Reading a Minibinder's Interface with a Zinc-Dependent Hydrolase

The starting design is a 90-residue minibinder that lays its second and third helices across the largely hydrophobic strands of a Zn-dependent hydrolase from Bacillota. All structures and effects on binding here are computed guesses, not measurements.

Target sequence: MIVVVSINMKEFKIAAGPDIISRGFVYMRESGDLISEAQVLISKHLEKVLERKTNQWSEIKNEITETLAPFLYERTKRRPMILPIIMEI

Starting binder: NREKRKRRKVNKLLKAFKKIIKKLLKELEEDDSEETKRKLKRQLITAFKKAIVEVYEVIVEDDDDDDELLREFVDEFEELARRFIRKVKQ

Computed backbone of the complex, before any changes:
Amino acid sequence: MIVVVSINMKEFKIAAGPDIISRGFVYMRESGDLISEAQVLISKHLEKVLERKTNQWSEIKNEITETLAPFLYERTKRRPMILPIIMEI
Amino acid sequence: NREKRKRRKVNKLLKAFKKIIKKLLKELEEDDSEETKRKLKRQLITAFKKAIVEVYEVIVEDDDDDDELLREFVDEFEELARRFIRKVKQ
Repeated sequence: MIVVVSINMKEFKIAAGPDIISRGFVYMRESGDLISEAQVLISKHLEKVLERKTNQWSEIKNEITETLAPFLYERTKRRPMILPIIMEI
Repeated sequence: NREKRKRRKVNKLLKAFKKIIKKLLKELEEDDSEETKRKLKRQLITAFKKAIVEVYEVIVEDDDDDDELLREFVDEFEELARRFIRKVKQ
């Protein structure tokens, strides 16, 4: 599972995303609510991390993984690889 | 053999992505206004996401979980995208 987030590092705000790319995403009309819930959850957690005005990509990437992995396990009982990608705008 | 086939398919996708970047760099040379910079960054990110979906489909084509290979290729595309974004910010 790949997560893409664009961040404005001048304002410490999410500029775009999170966009979630997963195995079988093309078939995922029924999982649209799951993806939407994951996007909201990731956004809320990232906004809190960005309030600390960090320039450390590792902190931002770790927050995505630590937020998304338990959520996916609780809902799907699976632990997919999560590859967070941060684009600075 | 199977890995070599996937590498050839991904290398074609990488070449196509590099062509898109070259086009965006040419547009940046012609107009470096803040509006154009924002437009080009959005276009790059859109192209990057499309390329990543295509790479994902190549890697998982046979229901193989080759997470190391996927990570390797995604890192290549990410580095190219980051280089372009850094150039736009300069």

In helix 2, the binder's Phe48, Ile52 and Val53 cover the target's Ile85, Met87, Ile2 and Ile21, while its Tyr56 reaches the target's loop at Ser22 and Arg23. Helix 3 runs along the target from Met81 to Glu88. Mutations are always in the binder, and each design is compared with its parent, the best design so far.

Problem 1. Lys49 touches the target's Val4 and forms a salt bridge with its Asp19; Leu70 rests on the target's Met81. Would K49Q/L70I be predicted to bind any differently from the parent?

Solution. Yes, more weakly. Gln49 offers Asp19 only a neutral hydrogen bond, and Ile70 leaves Met81 to graze the target's Ile2. Either change could be responsible.

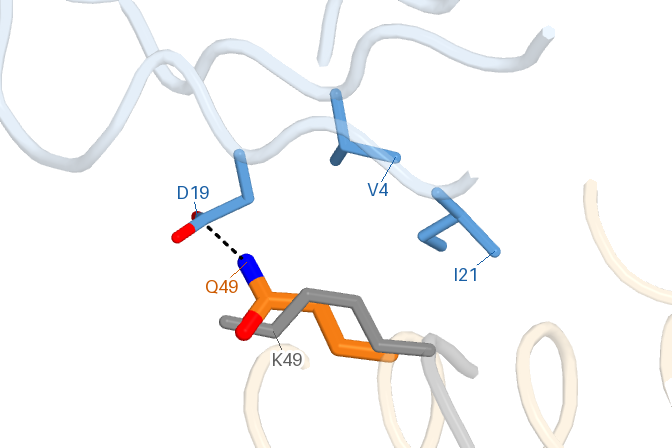
K49Q beside the target's Val4, Asp19 and Ile21, with the old side chain gray, the new one orange and target residues blue. Throughout, dashed lines are the polar contacts of just the one model drawn; the text counts only contacts that most of the models share.

Problem 2. Lys41 grazes the target's Ile89, and Asp67 lies against its Met81. Is K41I/D67I expected to increase affinity?

Solution. No, little change is expected. Both isoleucines meet those greasy partners, but Phe48 loses the target's Met87 and Leu70 loses Met81, perhaps cancelling the benefit.

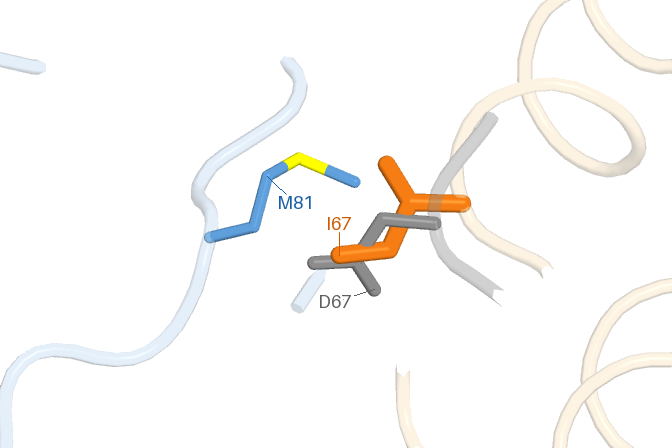
D67I beside the target's Met81.

Problem 3. Lys49 pairs with the target's Asp19, Glu57 has no steady partner, Val74 touches the target's Leu83 and Ile85, and Ala81 its Met87. What is the predicted net effect of K49Y/E57W/V74F/A81V?

Solution. Essentially none. Tyr49 hydrogen-bonds to Asp19 and reaches Met87, and Phe74 adds the target's Ile2, while Trp57 and Val81 make only glancing contact. The salt bridge seems dispensable in this combination.

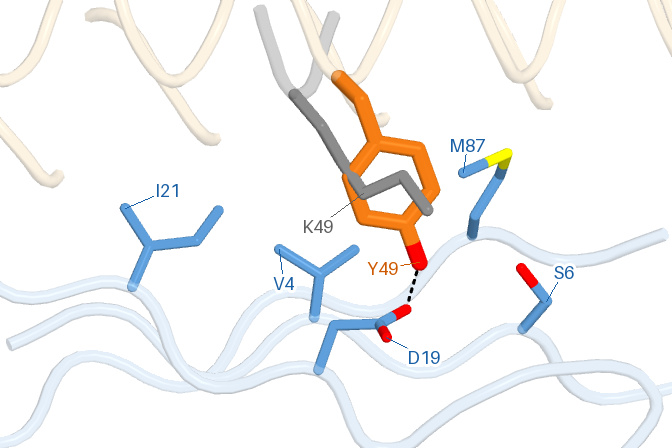
K49Y among the target's Val4, Ser6, Asp19, Ile21 and Met87.

Problem 4. Ile52 covers the target's Ile2 and Ile21, and Leu70 its Met81. Does I52E/L70F give better predicted affinity?

Solution. No, poorer. Phe70 spreads over the target's Ile2, Leu83 and Ile85, but Glu52 gives up its old partners for Ile85. Burying a carboxylate against hydrocarbon is a likely cost.

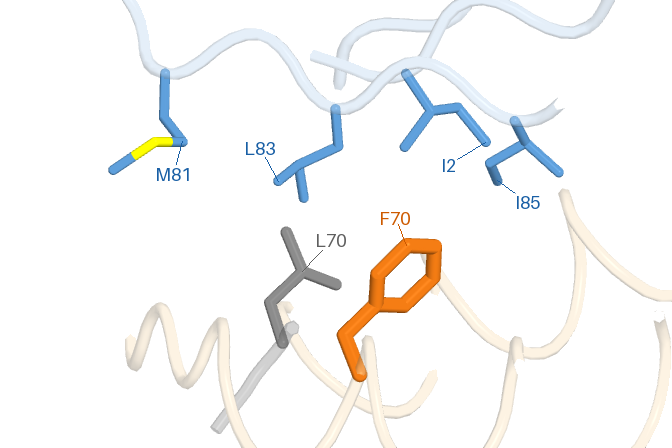
L70F among the target's Ile2, Met81, Leu83 and Ile85.

Problem 5. Lys49 pairs with the target's Asp19, Asp65 is free, Arg82 hydrogen-bonds to the backbone of the target's Ile86, and the binder's Ile85 touches the target's Met87. Does K49F/D65Q/R82H/I85W lose affinity in the prediction?

Solution. Yes, affinity is lost. Phe49 and Trp85 add hydrophobic contact, and Gln65 brushes the target's Met81. However, the polar bonds to Asp19 and Ile86 disappear, which may outweigh the extra packing.

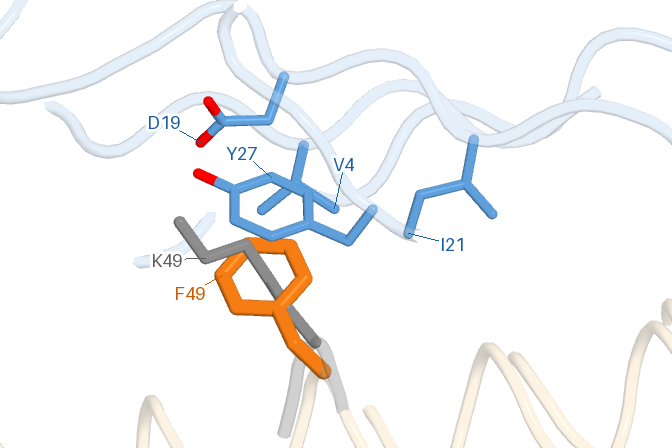
K49F near the target's Val4, Asp19, Ile21 and Tyr27.

Problem 6. Val60 skims the target's Arg23, and Asp67 touches its Met81. Could you say whether V60L/D67A is predicted to lose or gain affinity?

Solution. Neither. Leu60 leans more fully on Arg23, and Ala67 still reaches Met81. Extra hydrocarbon beside this arginine appears to buy little.

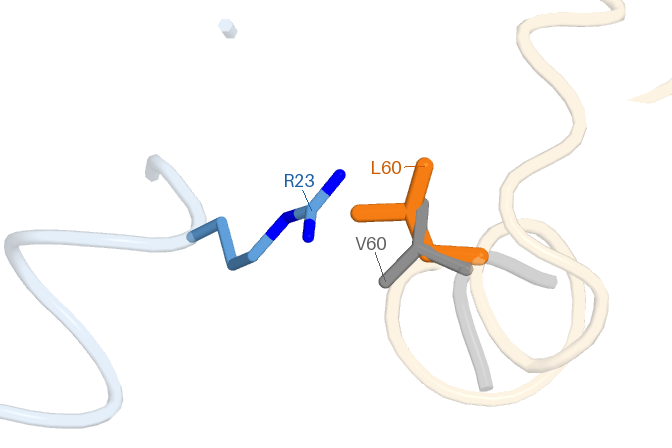
V60L beside the target's Arg23.

Problem 7. Ile52 sits on the target's Ile2 and Ile21, and Val60 skims its Arg23. Would I52V/V60T be predicted to bind any differently?

Solution. Yes, more strongly, and it becomes the parent. Thr60 is about the size of valine but adds a hydroxyl that hydrogen-bonds to Arg23, as does the backbone of Glu57. Val52 touches only lightly, while Leu44 and Ile45 settle onto the target's Met87 and Ser6. The polar bonds, a reseated helix or both may explain the gain.

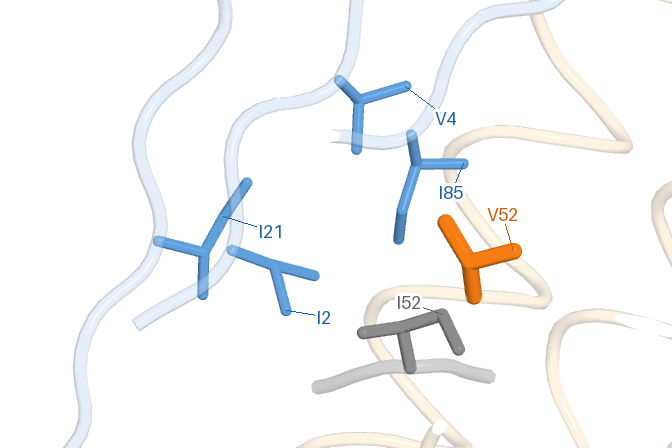
I52V among the target's Ile2, Val4, Ile21 and Ile85.

Problem 8. Phe48 covers the target's Val4, Ile85 and Met87. Arg71 lies on the target's Leu83, near its Lys61, and hydrogen-bonds to its Pro84 backbone. Is F48Y/R71F expected to increase affinity?

Solution. No, a large decrease is expected. Phe71 keeps only Leu83, Tyr48 loses Val4, and Leu44 and Ile45 come off Met87. A hydroxyl may fit poorly in this hydrophobic patch, though Phe71 could share the blame.

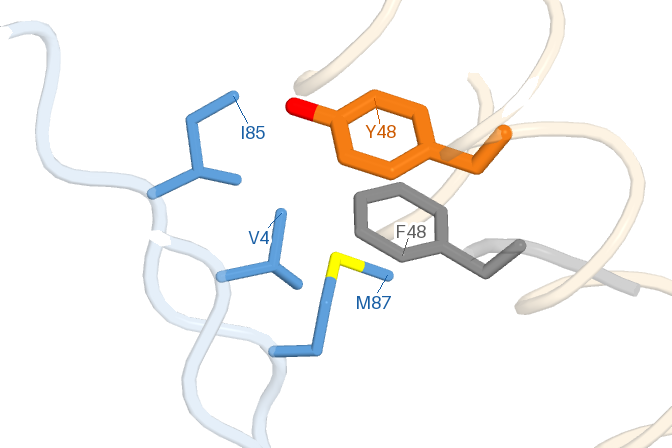
F48Y against the target's Val4, Ile85 and Met87.

Problem 9. Lys41 grazes the target's Ile89, and Arg71 contacts its Leu83 and Pro84. What net effect is predicted for K41Q/R71K?

Solution. None to speak of. Gln41 remains peripheral, and Lys71 keeps Leu83 without bonding to Pro84, suggesting that this bond matters little.

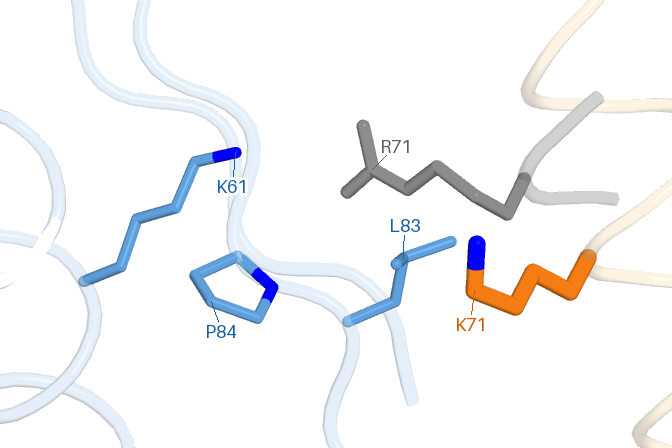
R71K near the target's Lys61, Leu83 and Pro84.

Problem 10. Tyr56 nestles among the target's Met1, Ile2, Ile21, Ser22 and Arg23, hydrogen-bonding to the Arg23 backbone. Leu44, Ile85 and Lys89 meet the target's Met87, Ile89 and Glu88, respectively. Does L44V/Y56W/I85N/K89Y give better predicted affinity?

Solution. No, far poorer. Trp56 loses the hydrogen bond along with Met1 and Ile21, Val44 hardly reaches Met87, and Tyr89 cannot form a salt bridge with Glu88. Asn85 bonds to the Glu88 backbone, apparently too little to offset these losses.

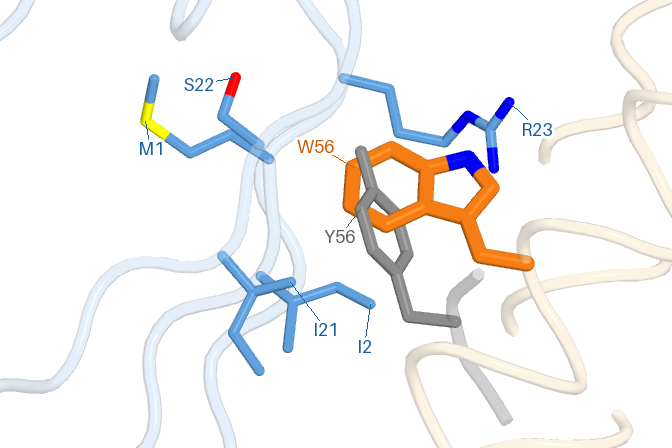
Y56W among the target's Met1, Ile2, Ile21, Ser22 and Arg23.

Problem 11. Tyr56 and the backbone of Glu57 both hydrogen-bond to the target's Arg23. Does Y56F/E57D lose predicted affinity?

Solution. Yes, it does. Asp57 gains a salt bridge with Arg23, but Phe56 lacks the hydroxyl and slips off the target's Met1 and Ile21. That hydroxyl plausibly holds the ring in place.

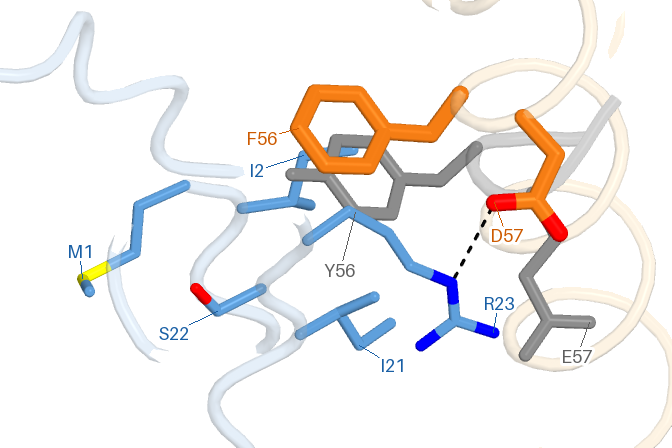
Y56F/E57D near the target's Met1, Ile2, Ile21, Ser22 and Arg23.

Problem 12. Asp65 sits in a loop with no steady partner, and Arg71 contacts the target's Leu83 and Pro84. Could you tell whether D65P/R71M is expected to lose or gain affinity?

Solution. It does neither. Pro65 stays clear of the target, and Met71 keeps Leu83. Position 71 seems to need no charge.

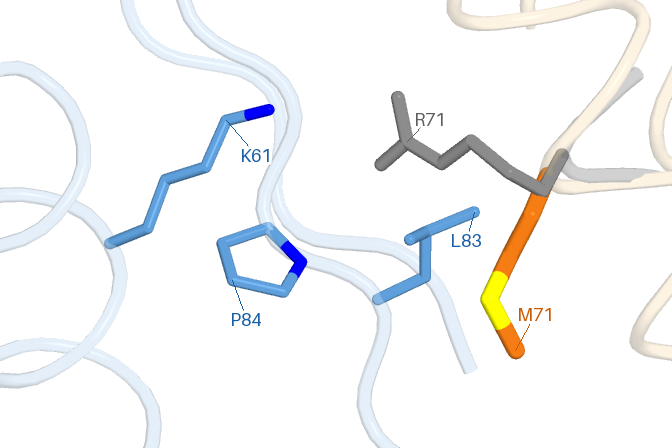
R71M near the target's Lys61, Leu83 and Pro84.

Problem 13. Leu44 touches the target's Met87, Lys49 pairs with its Asp19, Tyr56 bonds to its Arg23, and Glu61 grazes that arginine. Would L44V/K49M/Y56H/E61R be predicted to bind any differently?

Solution. Yes, more weakly. Val44 loses contact, Met49 trades the salt bridge for packing, His56 lacks the hydrogen bond, and Arg61 brings a like charge near Arg23. Any of these could contribute.

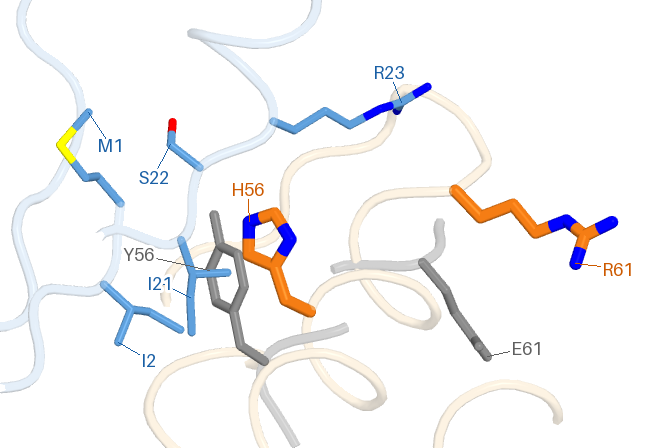
Y56H/E61R near the target's Met1, Ile2, Ile21, Ser22 and Arg23.

Problem 14. Val53 rests on the target's Ile21 and Leu70 on its Leu83, while Lys41 and Glu61 brush its Ile89 and Arg23. Is K41V/V53A/E61L/L70M expected to increase affinity?

Solution. No, a decrease is expected. Val41 gains a firmer hold on Ile89 and Leu61 remains marginal, but Ala53 falls short of Ile21, and Met70 shifts to the target's Ile2 and Met81. Uncovering Ile21 is one plausible cost.

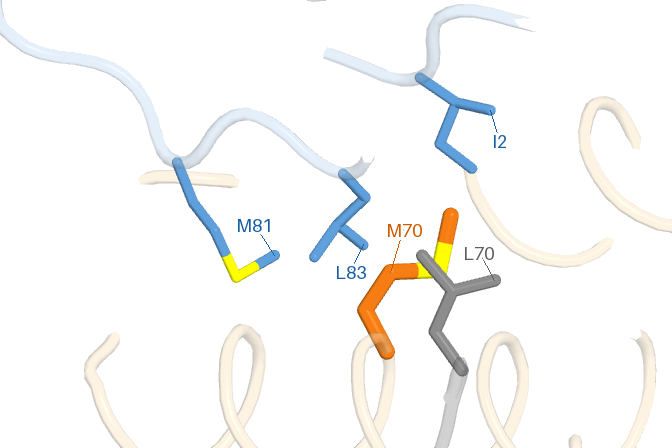
L70M among the target's Ile2, Met81 and Leu83.

Problem 15. Lys49 pairs with the target's Asp19, Tyr56 and Glu61 meet its Arg23, and Leu70 covers its Leu83. What is the computed net effect of K49M/Y56A/E61I/L70E?

Solution. A large loss in binding. Ala56 abandons most of the ring's contacts, Met49 drops the salt bridge, and Ile61 touches nothing steadily. Glu70 presses a charge against the target's Ile2 and Leu83, probably compounding the damage.

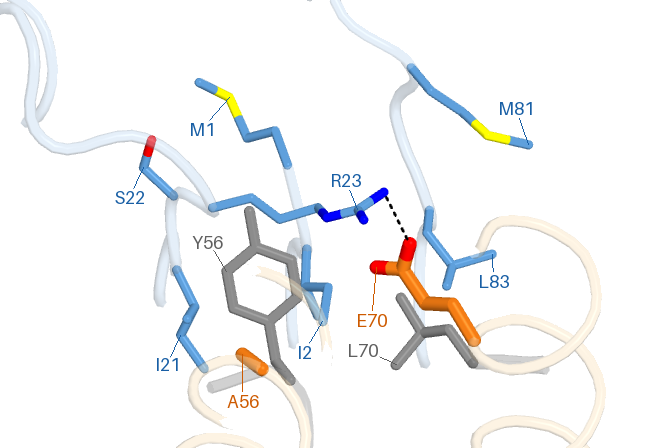
Y56A/L70E near the target's Ile2, Ile21, Arg23, Met81 and Leu83.

Problem 16. Ile45 touches the target's Ser6, Met87 and Ile89, and Glu57 bonds through its backbone to the target's Arg23. Does I45L/E57L give better predicted affinity?

Solution. Yes, and it becomes the parent. Leu45 keeps Ser6 and Met87, and Leu57 keeps the backbone bond. Glu78 now meets the target's Trp57 and Lys61, and Val74 regains its Leu83. The mutated residues' own contacts do not explain the gain.

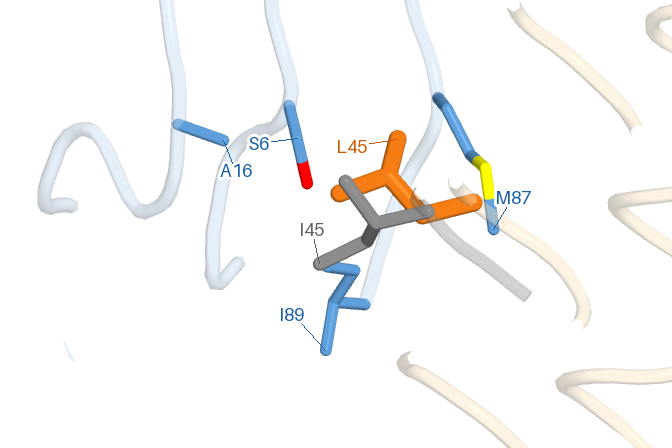
I45L near the target's Ser6, Ala16, Met87 and Ile89.

Problem 17. Arg82 leans on the target's Trp57, and the binder's Ile85 on the target's Glu88. Does R82H/I85V lose affinity in the prediction?

Solution. Yes. Both smaller residues keep their partners, though Glu78 comes off Trp57. The contacts offer little further explanation.

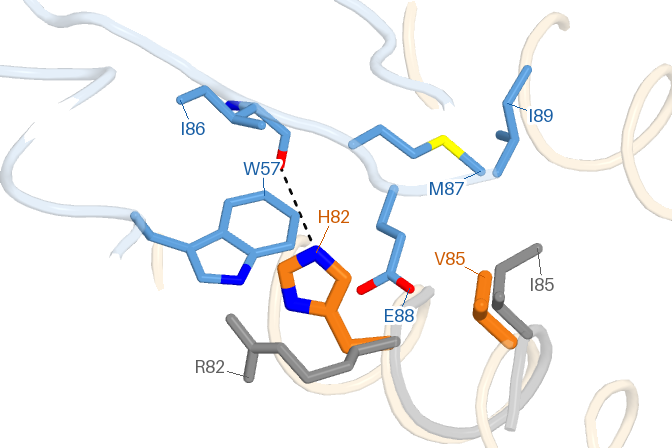
R82H/I85V near the target's Trp57, Ile86, Met87, Glu88 and Ile89.

Problem 18. Leu45 touches the target's Ser6 and Met87, Asp67 its Met81, and Arg71 its Leu83. Glu78 meets the target's Trp57 and Ile85, pairs with its Lys61 and bonds to its Ile86 backbone. Could you say whether L45I/D67I/R71M/E78L is predicted to lose or gain affinity?

Solution. It gains affinity, and these mutations are kept. The restored Ile45 adds the target's Ala16 and Ile89, Ile67 spans Met81 and Leu83, Met71 stays on Leu83, and Leu78 trades its polar bonds for Met87. Three charged residues give way to hydrophobic ones over a greasy surface, which probably helps. D67I and R71M each appeared in neutral designs earlier, and no single mutation can be credited.

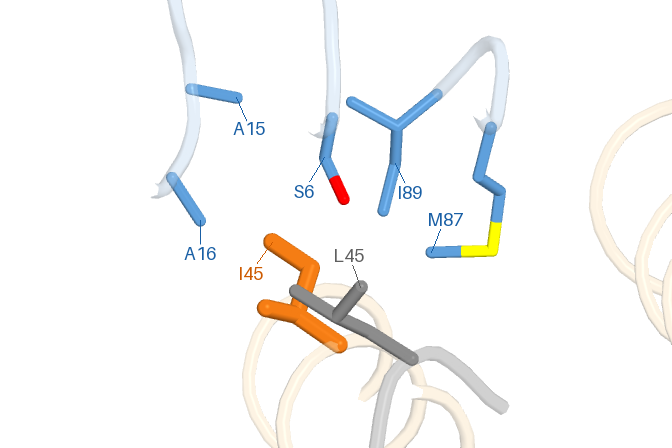
L45I near the target's Ser6, Ala15, Ala16, Met87 and Ile89.

This design is the best overall. It differs from the start by I52V/E57L/V60T/D67I/R71M/E78L, has a confidently modelled interface and is predicted to bind far better.

Final binder: NREKRKRRKVNKLLKAFKKIIKKLLKELEEDDSEETKRKLKRQLITAFKKAVVEVYLVITEDDDDDIELLMEFVDEFLELARRFIRKVKQ

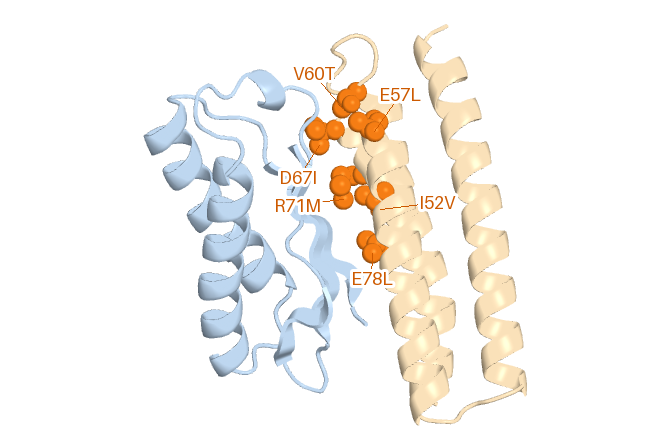
The final complex, with the target pale blue, the binder pale orange and side chains that differ from the start as orange spheres.

The predictions favor hydrophobic cover for the target's strands. The binder's Leu44, Ile45, Phe48, Leu78 and Ala81 surround the target's Met87, and Val53 covers its Ile21. Ile67, Leu70, Met71 and Val74 line the target's Met81, Leu83 and Ile85. Around this core, the predictions favor well-placed polar groups: Tyr56 for the backbone of the target's Arg23, Thr60 for the same arginine, and lysines at 49 and 89 for the target's Asp19 and Glu88.

Every design that replaces Tyr56 or Leu70 is predicted to bind more weakly. The predictions also argue against glutamate at binder position 52, tyrosine at 48, shorter side chains at 44 or 53, and changing 82 and 85 together. Since all of these come with other mutations, they are cautions rather than isolated effects.